# Binding an acidic surface on Immunity protein 50

The site on Immunity protein 50, from Gammaproteobacteria, posed a problem of solvation. Its carboxylates and backbone groups, scattered among aromatic rings, were well served by water, and a binder had to compensate for the water it displaced.

Target sequence: MDIFKGIDFNDSFVLGWSSNATEITFKIEASIWPDSPHYLNPKPDEYTCYRICEIQFADFTSYSGLAEKSSVKPNKDINGSFDYGNIDSLIKTNQGFKVVGEFGNLEVINGKVQLKIYT

The starting design, and first lead, was a helical minibinder of 82 residues: MSVEDFMDEVEREFEARLREASGRPLLEQSLESQAFRRAARARLIAFMAARGEPEEVTNRVWRVLRRRLRRVQRRYFRPPAQ

Structure prediction before any mutation:
């Protein structure tokens, strides 16, 4: 999917997620490559271009396989920050989308996906 | 070669690369480390596939490996002083 060009999900950090009957939102700290339209030079205290992003699924028929955030234990980094691992994969399927990580094996039936980058 | 031996080797290579890059412009260090981590994942996938391991197992090993690489990198690329 072109909207994710240059975003390295396997090198990113999931910060959280939420869902209801109409929306699923992932908040991630995305690792971004220079070939992305979202790329910015790393901040002085960063070793990679990381930017906070939201990935939102909407207009779907149904979804399954997403764990409750309270049931997933976060990872604590040596510097005290917390995350829920990386996204193993995020793919468009014939039926919708599949998103895999410590948050579960999310399957979304139909719908659309949007990306919001915070600078 | 065991999975642990593979991870040890990748970690040692990463540390050598970080040591070699020390003193270069921070942007160059950033891009090289990012490239190394992407290549390390590709190497892990190939290694695990040759062992007949399913993708789920490979993903779990990657989660371990990327945190090991992150810990090594923090020793060499420290934030500016507070």
């Amino acid at each position: 999917m072109d909207i994710f060009k240059g975003i390295d999900f396997n090198d990113s950090f999931v910060l959280g997620w939420s869902s209801n009957a109409t929306e699923i939102t992932f908040k991630i700290e995305a690792s971004i490559w220079p070939d992305s339209p979202h790329y910015l030079n790393p901040k002085p205290d960063e070793y990679t271009c990381y930017r906070i992003c939201e990935i939102q699924f909407a207009d779907f028929t149904s979804y399954s396989g997403l764990a409750e955030k309270s049931s997933v234990k976060p990872n604590k980094d040596i510097n005290g920050s917390f995350d829920y691992g990386n996204i193993d994969s995020l793919i468009k399927t014939n039926q919708g989308f599949k998103v895999v990580g410590e948050f579960g094996n999310l399957e979304v039936i139909n719908g659309k996906v949007q990306l919001k980058i915070y600078t | 070669m065991s999975v642990e031996d593979f991870m040890d080797e990748v970690e040692r290579e990463f540390e050598a690369r970080l040591r070699e890059a020390s003193g270069r412009p921070l942007l160059e260090q950033s891009l090289e480390s990012q490239a190394f981590r992407r290549a390390a994942r590709a190497r892990l996938i190939a290694f695990m596939a040759a062992r007949g391991e399913p993708e789920e197992v490979t993903n779990r090993v990657w989660r371990v490996l990327r945190r090991r690489l992150r810990r090594v990198q923090r020793r060499y690329f420290r934030p500016p002083a507070q």

All structures and binding outcomes here were computed, and none was tested by experiment.

## The arginines of helices 2 and 3

Arg63Leu, in binder helix 3, made predicted binding much weaker. The arginine had formed a salt bridge with target Asp88 and rested against Glu102. Leucine could offer these acids no charge, which may explain why the design could not be placed reliably on the target.

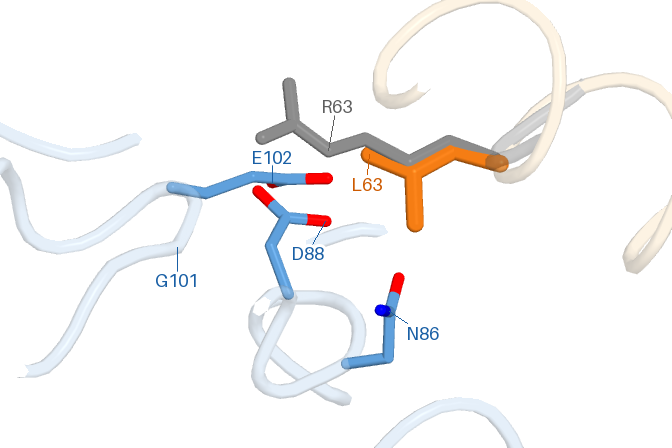
Arg63Leu is overlaid on the earlier pose, with the old side chain gray, the new one orange, and target Asn86, Asp88, Gly101 and Glu102 blue. The close-ups each come from a single predicted structure, whose polar contacts are dashed; only those that persist from model to model count as bonds in the text.

Combining Arg37Phe with Arg66Thr also weakened predicted binding greatly. Binder Arg37 had paired with target Asp11 and hydrogen-bonded to Thr48, while binder Arg66 had bonded to the target backbone from Asn10 to Ser12. No dependable complex emerged, and the effects of the substitutions could not be separated.

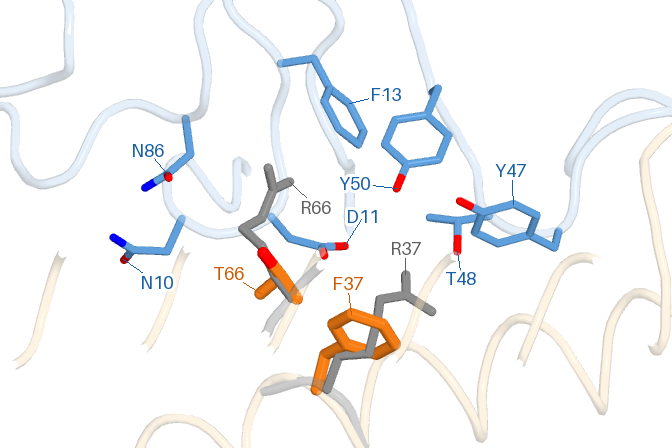
Arg37Phe and Arg66Thr are laid onto the earlier pose near target Asn10, Asp11, Phe13 and Thr48.

With Arg37His and Arg38Leu, predicted binding was far weaker than for the start. This design removed the arginines that had paired with target Asp11 and Asp8, the second also lying against target Trp33. Its placement was uncertain, plausibly because of the lost charge.

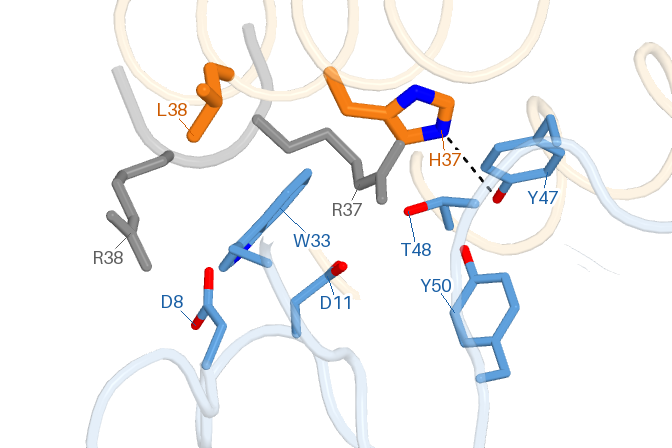
Arg37His and Arg38Leu appear with target Asp8, Asp11, Trp33 and Thr48.

Arg70Asn brought a large drop in predicted binding. The arginine had lain against target Phe13, hydrogen-bonded to Tyr47 and formed a salt bridge with Asp77. A short, neutral asparagine probably could not span these partners, and the model found no convincing arrangement.

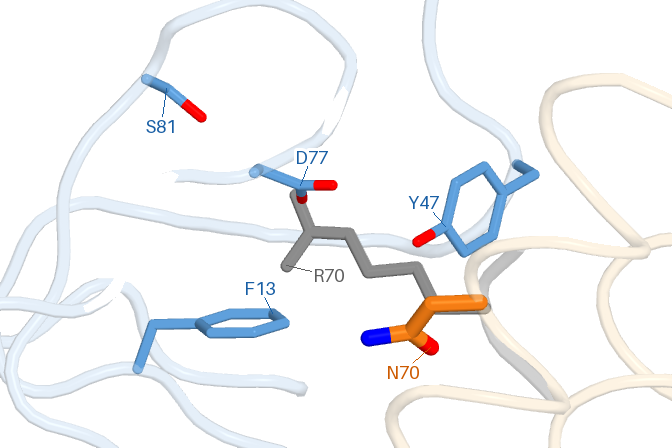
Arg70Asn is superimposed on the earlier pose beside target Phe13, Tyr47 and Asp77.

Arg66Ser strengthened predicted binding, and this design became the current lead. Serine only grazed target Asn10, Asp11 and Phe13, giving up the arginine's hydrogen bonds to the backbone. Elsewhere, binder Leu26 met target Pro42, and binder Arg37 traded target Thr48 for Tyr50. A smaller residue may have let the helices settle differently, although the contacts alone did not explain the gain.

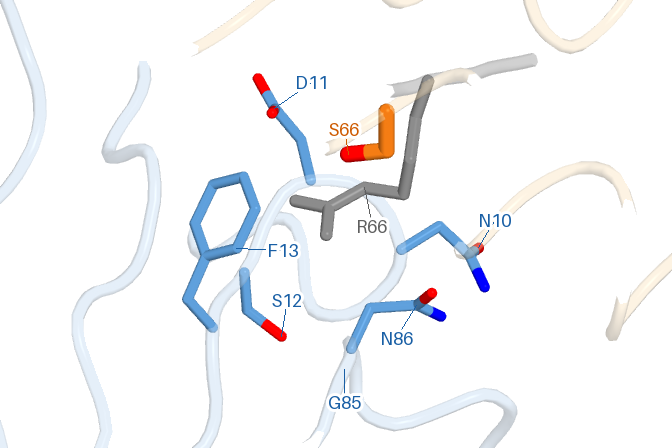
Arg66Ser is shown with target Asn10, Asp11, Ser12 and Phe13.

## Helix 2 and the edges of the interface

Predicted binding became much weaker when Gln34Asn was added to the new lead. Glutamine had hydrogen-bonded to target Ser31 and the Ile32 backbone while touching Trp33. Asparagine carried the same amide on a shorter arm, yet gave no trustworthy complex, suggesting that reach mattered.

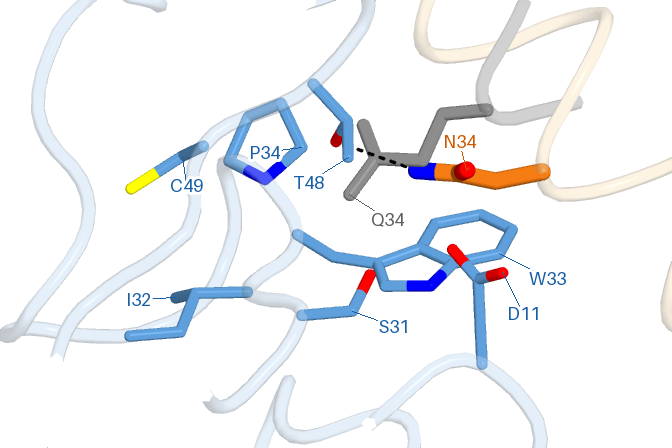
Gln34Asn is seen beside target Ser31, Ile32 and Trp33.

Ala21Ile and Leu27Arg together gave stronger predicted binding, and both were carried forward. Binder position 21, in helix 1, had no persistent target contact before or after. Binder Arg27 kept leucine's contact with target Pro42 and added a hydrogen bond to Asn41, as a long chain with a polar tip can. Binder Ser66 also gained a hydrogen bond to target Asn86. Neither substitution could be credited alone.

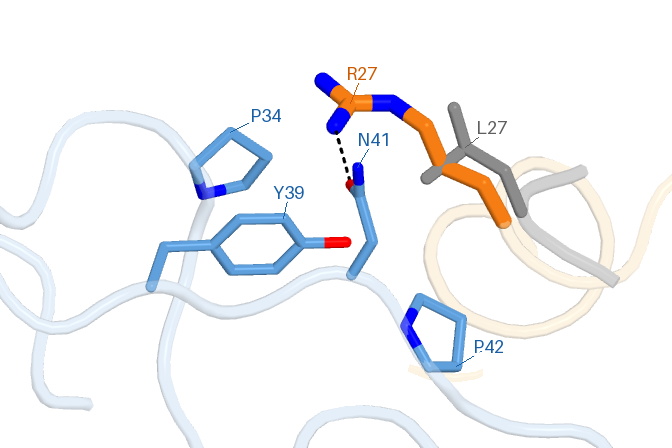
Leu27Arg is drawn with target Pro34, Tyr39, Asn41 and Pro42.

Arg37Met left predicted binding far weaker than in the current lead. Arginine had formed a salt bridge with target Asp11 and a hydrogen bond with Tyr50, whereas the methionine design had no well-defined binding mode. This single substitution suggested that a long side chain was not enough without the charged tip, consistent with the earlier phenylalanine and histidine designs.

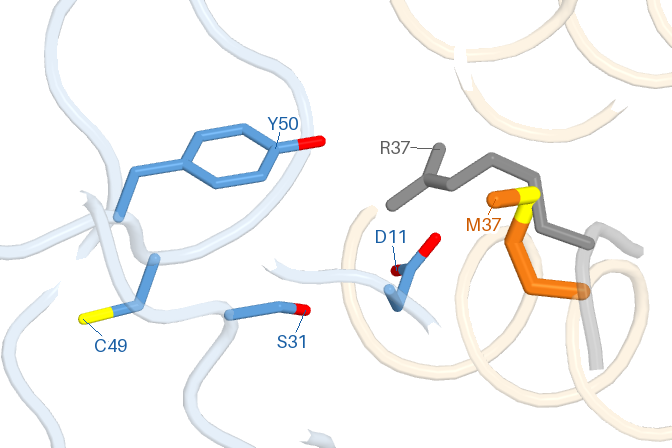
Arg37Met appears among target Asp11, Ser31, Cys49 and Tyr50.

Tyr76Val left predicted binding essentially unchanged and was not kept. Neither residue, in the loop after binder helix 3, touched the target consistently. New contacts from binder Arg27 to target Tyr39 and from binder Gln73 to target Tyr47 brought no evident benefit.

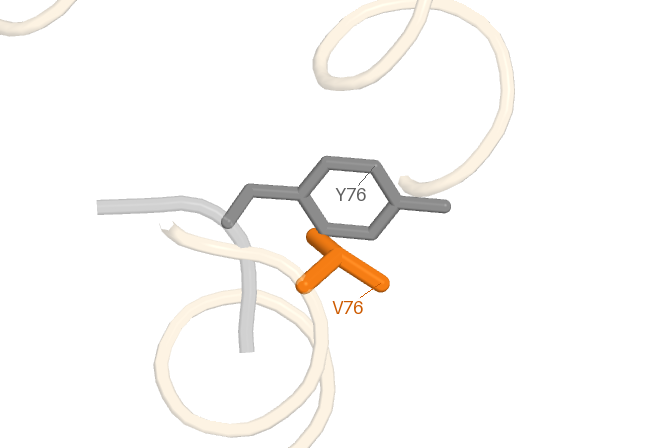
Tyr76Val is shown with no target residue near enough to draw.

The design with Ser30Gln and Gln34Tyr was predicted to bind much more weakly. Binder position 30 exchanged contact with target Thr48 for Pro42, Tyr47 and the Glu46 backbone. Binder Tyr34 bonded to the backbone of target Ile32 and Cys49 but lacked glutamine's bond to Ser31, and binder Arg37 lost its bond to target Tyr50. The bulkier pair may have disturbed a closely fitted polar network.

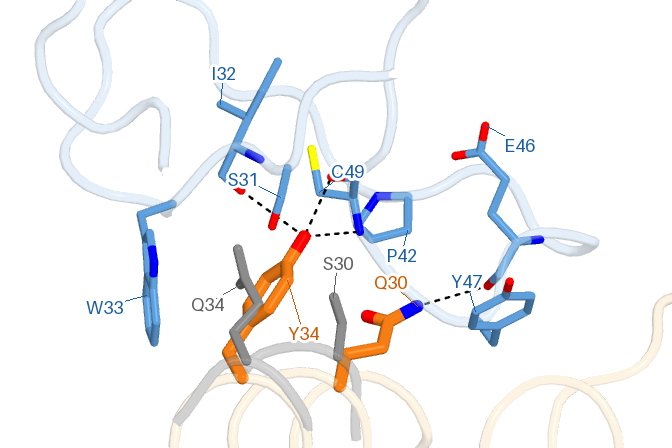
Ser30Gln and Gln34Tyr are pictured with target Ser31, Ile32, Trp33, Pro42 and Tyr47.

Ser30Pro with Arg38Gln sharply weakened predicted binding. Proline touched target Pro42 and Tyr47 in place of Thr48, while glutamine stayed against target Trp33 but lost the salt bridge to Asp8. Hydrogen bonds to target Tyr50 and Asn86 also disappeared. Lost charge, strain from proline in a helix, or both could have been responsible.

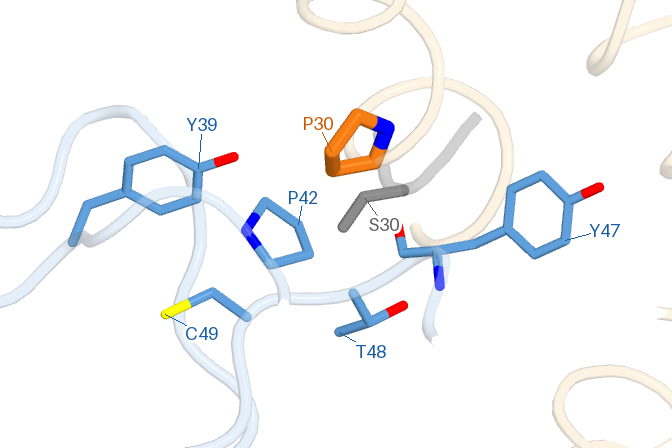
Ser30Pro is shown near target Pro42, Tyr47 and Thr48.

## Helix 3, the trailing loop and the Asn10 patch

For Ser66Phe, predicted binding was weaker. The ring lay against target Asp11, Ser12, Phe13 and Asn86, but serine's hydrogen bond to Asn86 was gone. Since arginine had also fared worse than serine, this position seemed to prefer a small residue. Threonine had been tried only alongside Arg37Phe, so it did not test that idea.

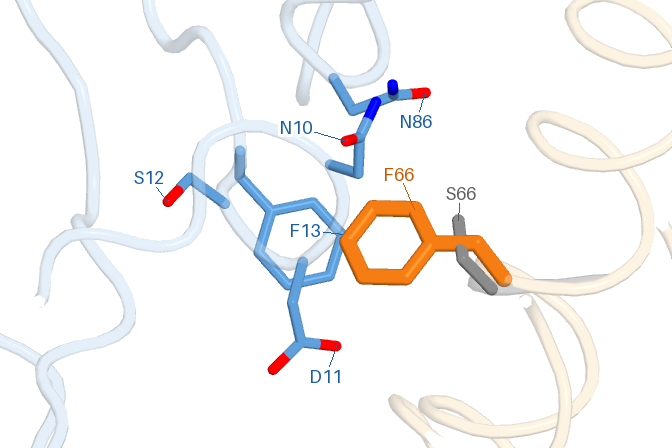
Ser66Phe is drawn beside target Asp11, Ser12, Phe13 and Asn86.

Arg41His and Arg63Val together produced far weaker predicted binding. Histidine did not maintain the contact with target Asn10, and valine touched target Asp88 without being able to pair with its charge. The binder also adopted a different pose. The result agreed with Arg63Leu, though either substitution could have contributed.

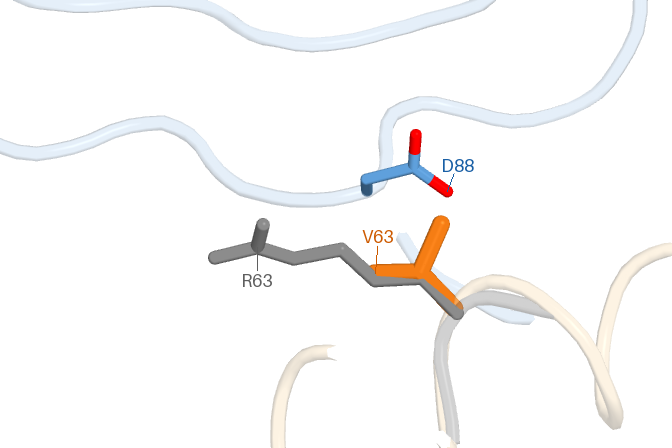
Arg63Val appears near target Asp88, with the old binder laid onto the new pose.

Phe77Pro made predicted binding stronger and joined the current lead. Both residues merely brushed the target loop around Pro44. Elsewhere, binder Ser22 met target Tyr47, and binder Ser33 and Gln73 hydrogen-bonded to that tyrosine's backbone, while binder Arg37 lost its bond to target Tyr50. Proline may have acted indirectly by restricting the binder's loop.

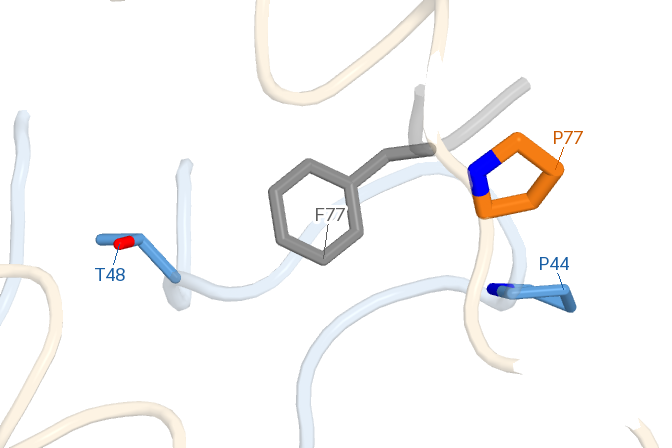
Phe77Pro is pictured with target Pro44 and Thr48.

In this background, Tyr76Val again made little difference to predicted binding, and the lead kept tyrosine. Position 76 now hydrogen-bonded to target Tyr47 through its own backbone, which valine could equally supply. An added contact between binder Arg78 and target Pro44 gave no clear advantage.

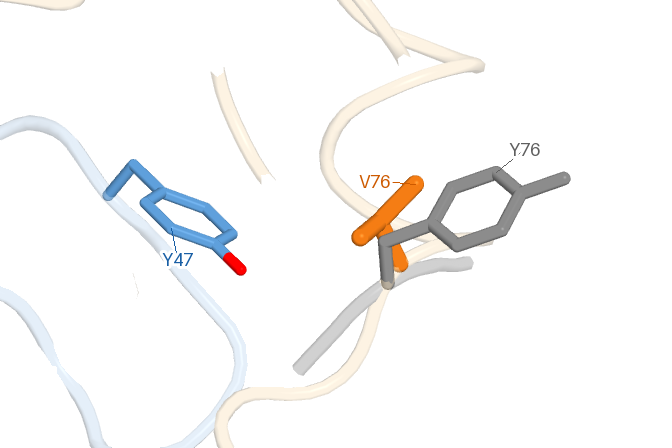
Tyr76Val is seen next to target Tyr47.

Arg41Lys, in binder helix 2, led to much weaker predicted binding. Lysine kept the positive charge and the contact with target Asn10, even adding a hydrogen bond to it, so the contacts did not account for the loss.

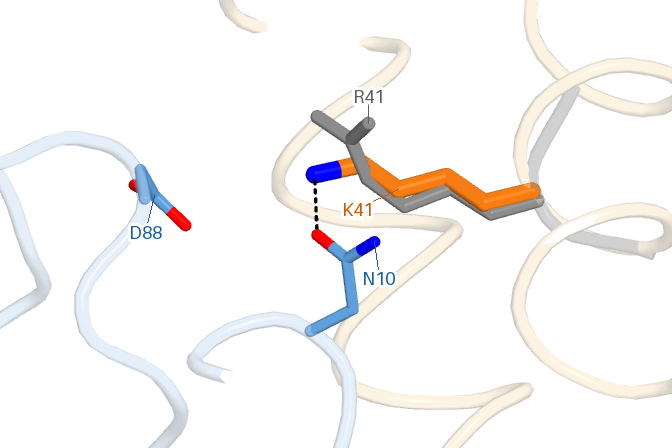
Arg41Lys is shown with target Asn10 and Asp88.

## The interface as a whole

The best design carried Ala21Ile, Leu27Arg, Arg66Ser and Phe77Pro, and was predicted to bind far more strongly than the start, with a confidently modelled interface.

Its sequence: MSVEDFMDEVEREFEARLREISGRPLREQSLESQAFRRAARARLIAFMAARGEPEEVTNRVWRVLSRRLRRVQRRYPRPPAQ

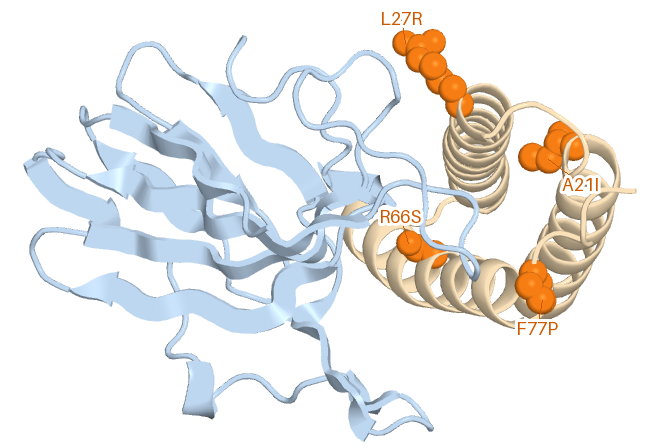
The whole complex shows the target in pale blue and the binder in pale orange, with side chains that differ from the start as orange spheres.

The predictions favored arginines facing the target's acids. Single substitutions supported binder Arg37 opposite target Asp11, binder Arg63 opposite target Asp88 and Glu102, and binder Arg70, which in the best design lay on target Phe13 and paired with Glu29 and Glu46. Arginine was also preferred over lysine at binder position 41. Support for binder Arg38, opposite target Asp8, came only from paired substitutions.

Elsewhere on the binder, the predictions favored glutamine at 34 to reach target Ser31 and Ile32, a small serine at 66, proline at 77, and Ile21 together with Arg27. Position 76 accepted tyrosine or valine. They disfavored removing charge at 37, 63 or 70, shortening the amide side chain at 34, and adding bulk at 66, even where that bulk touched more of the target.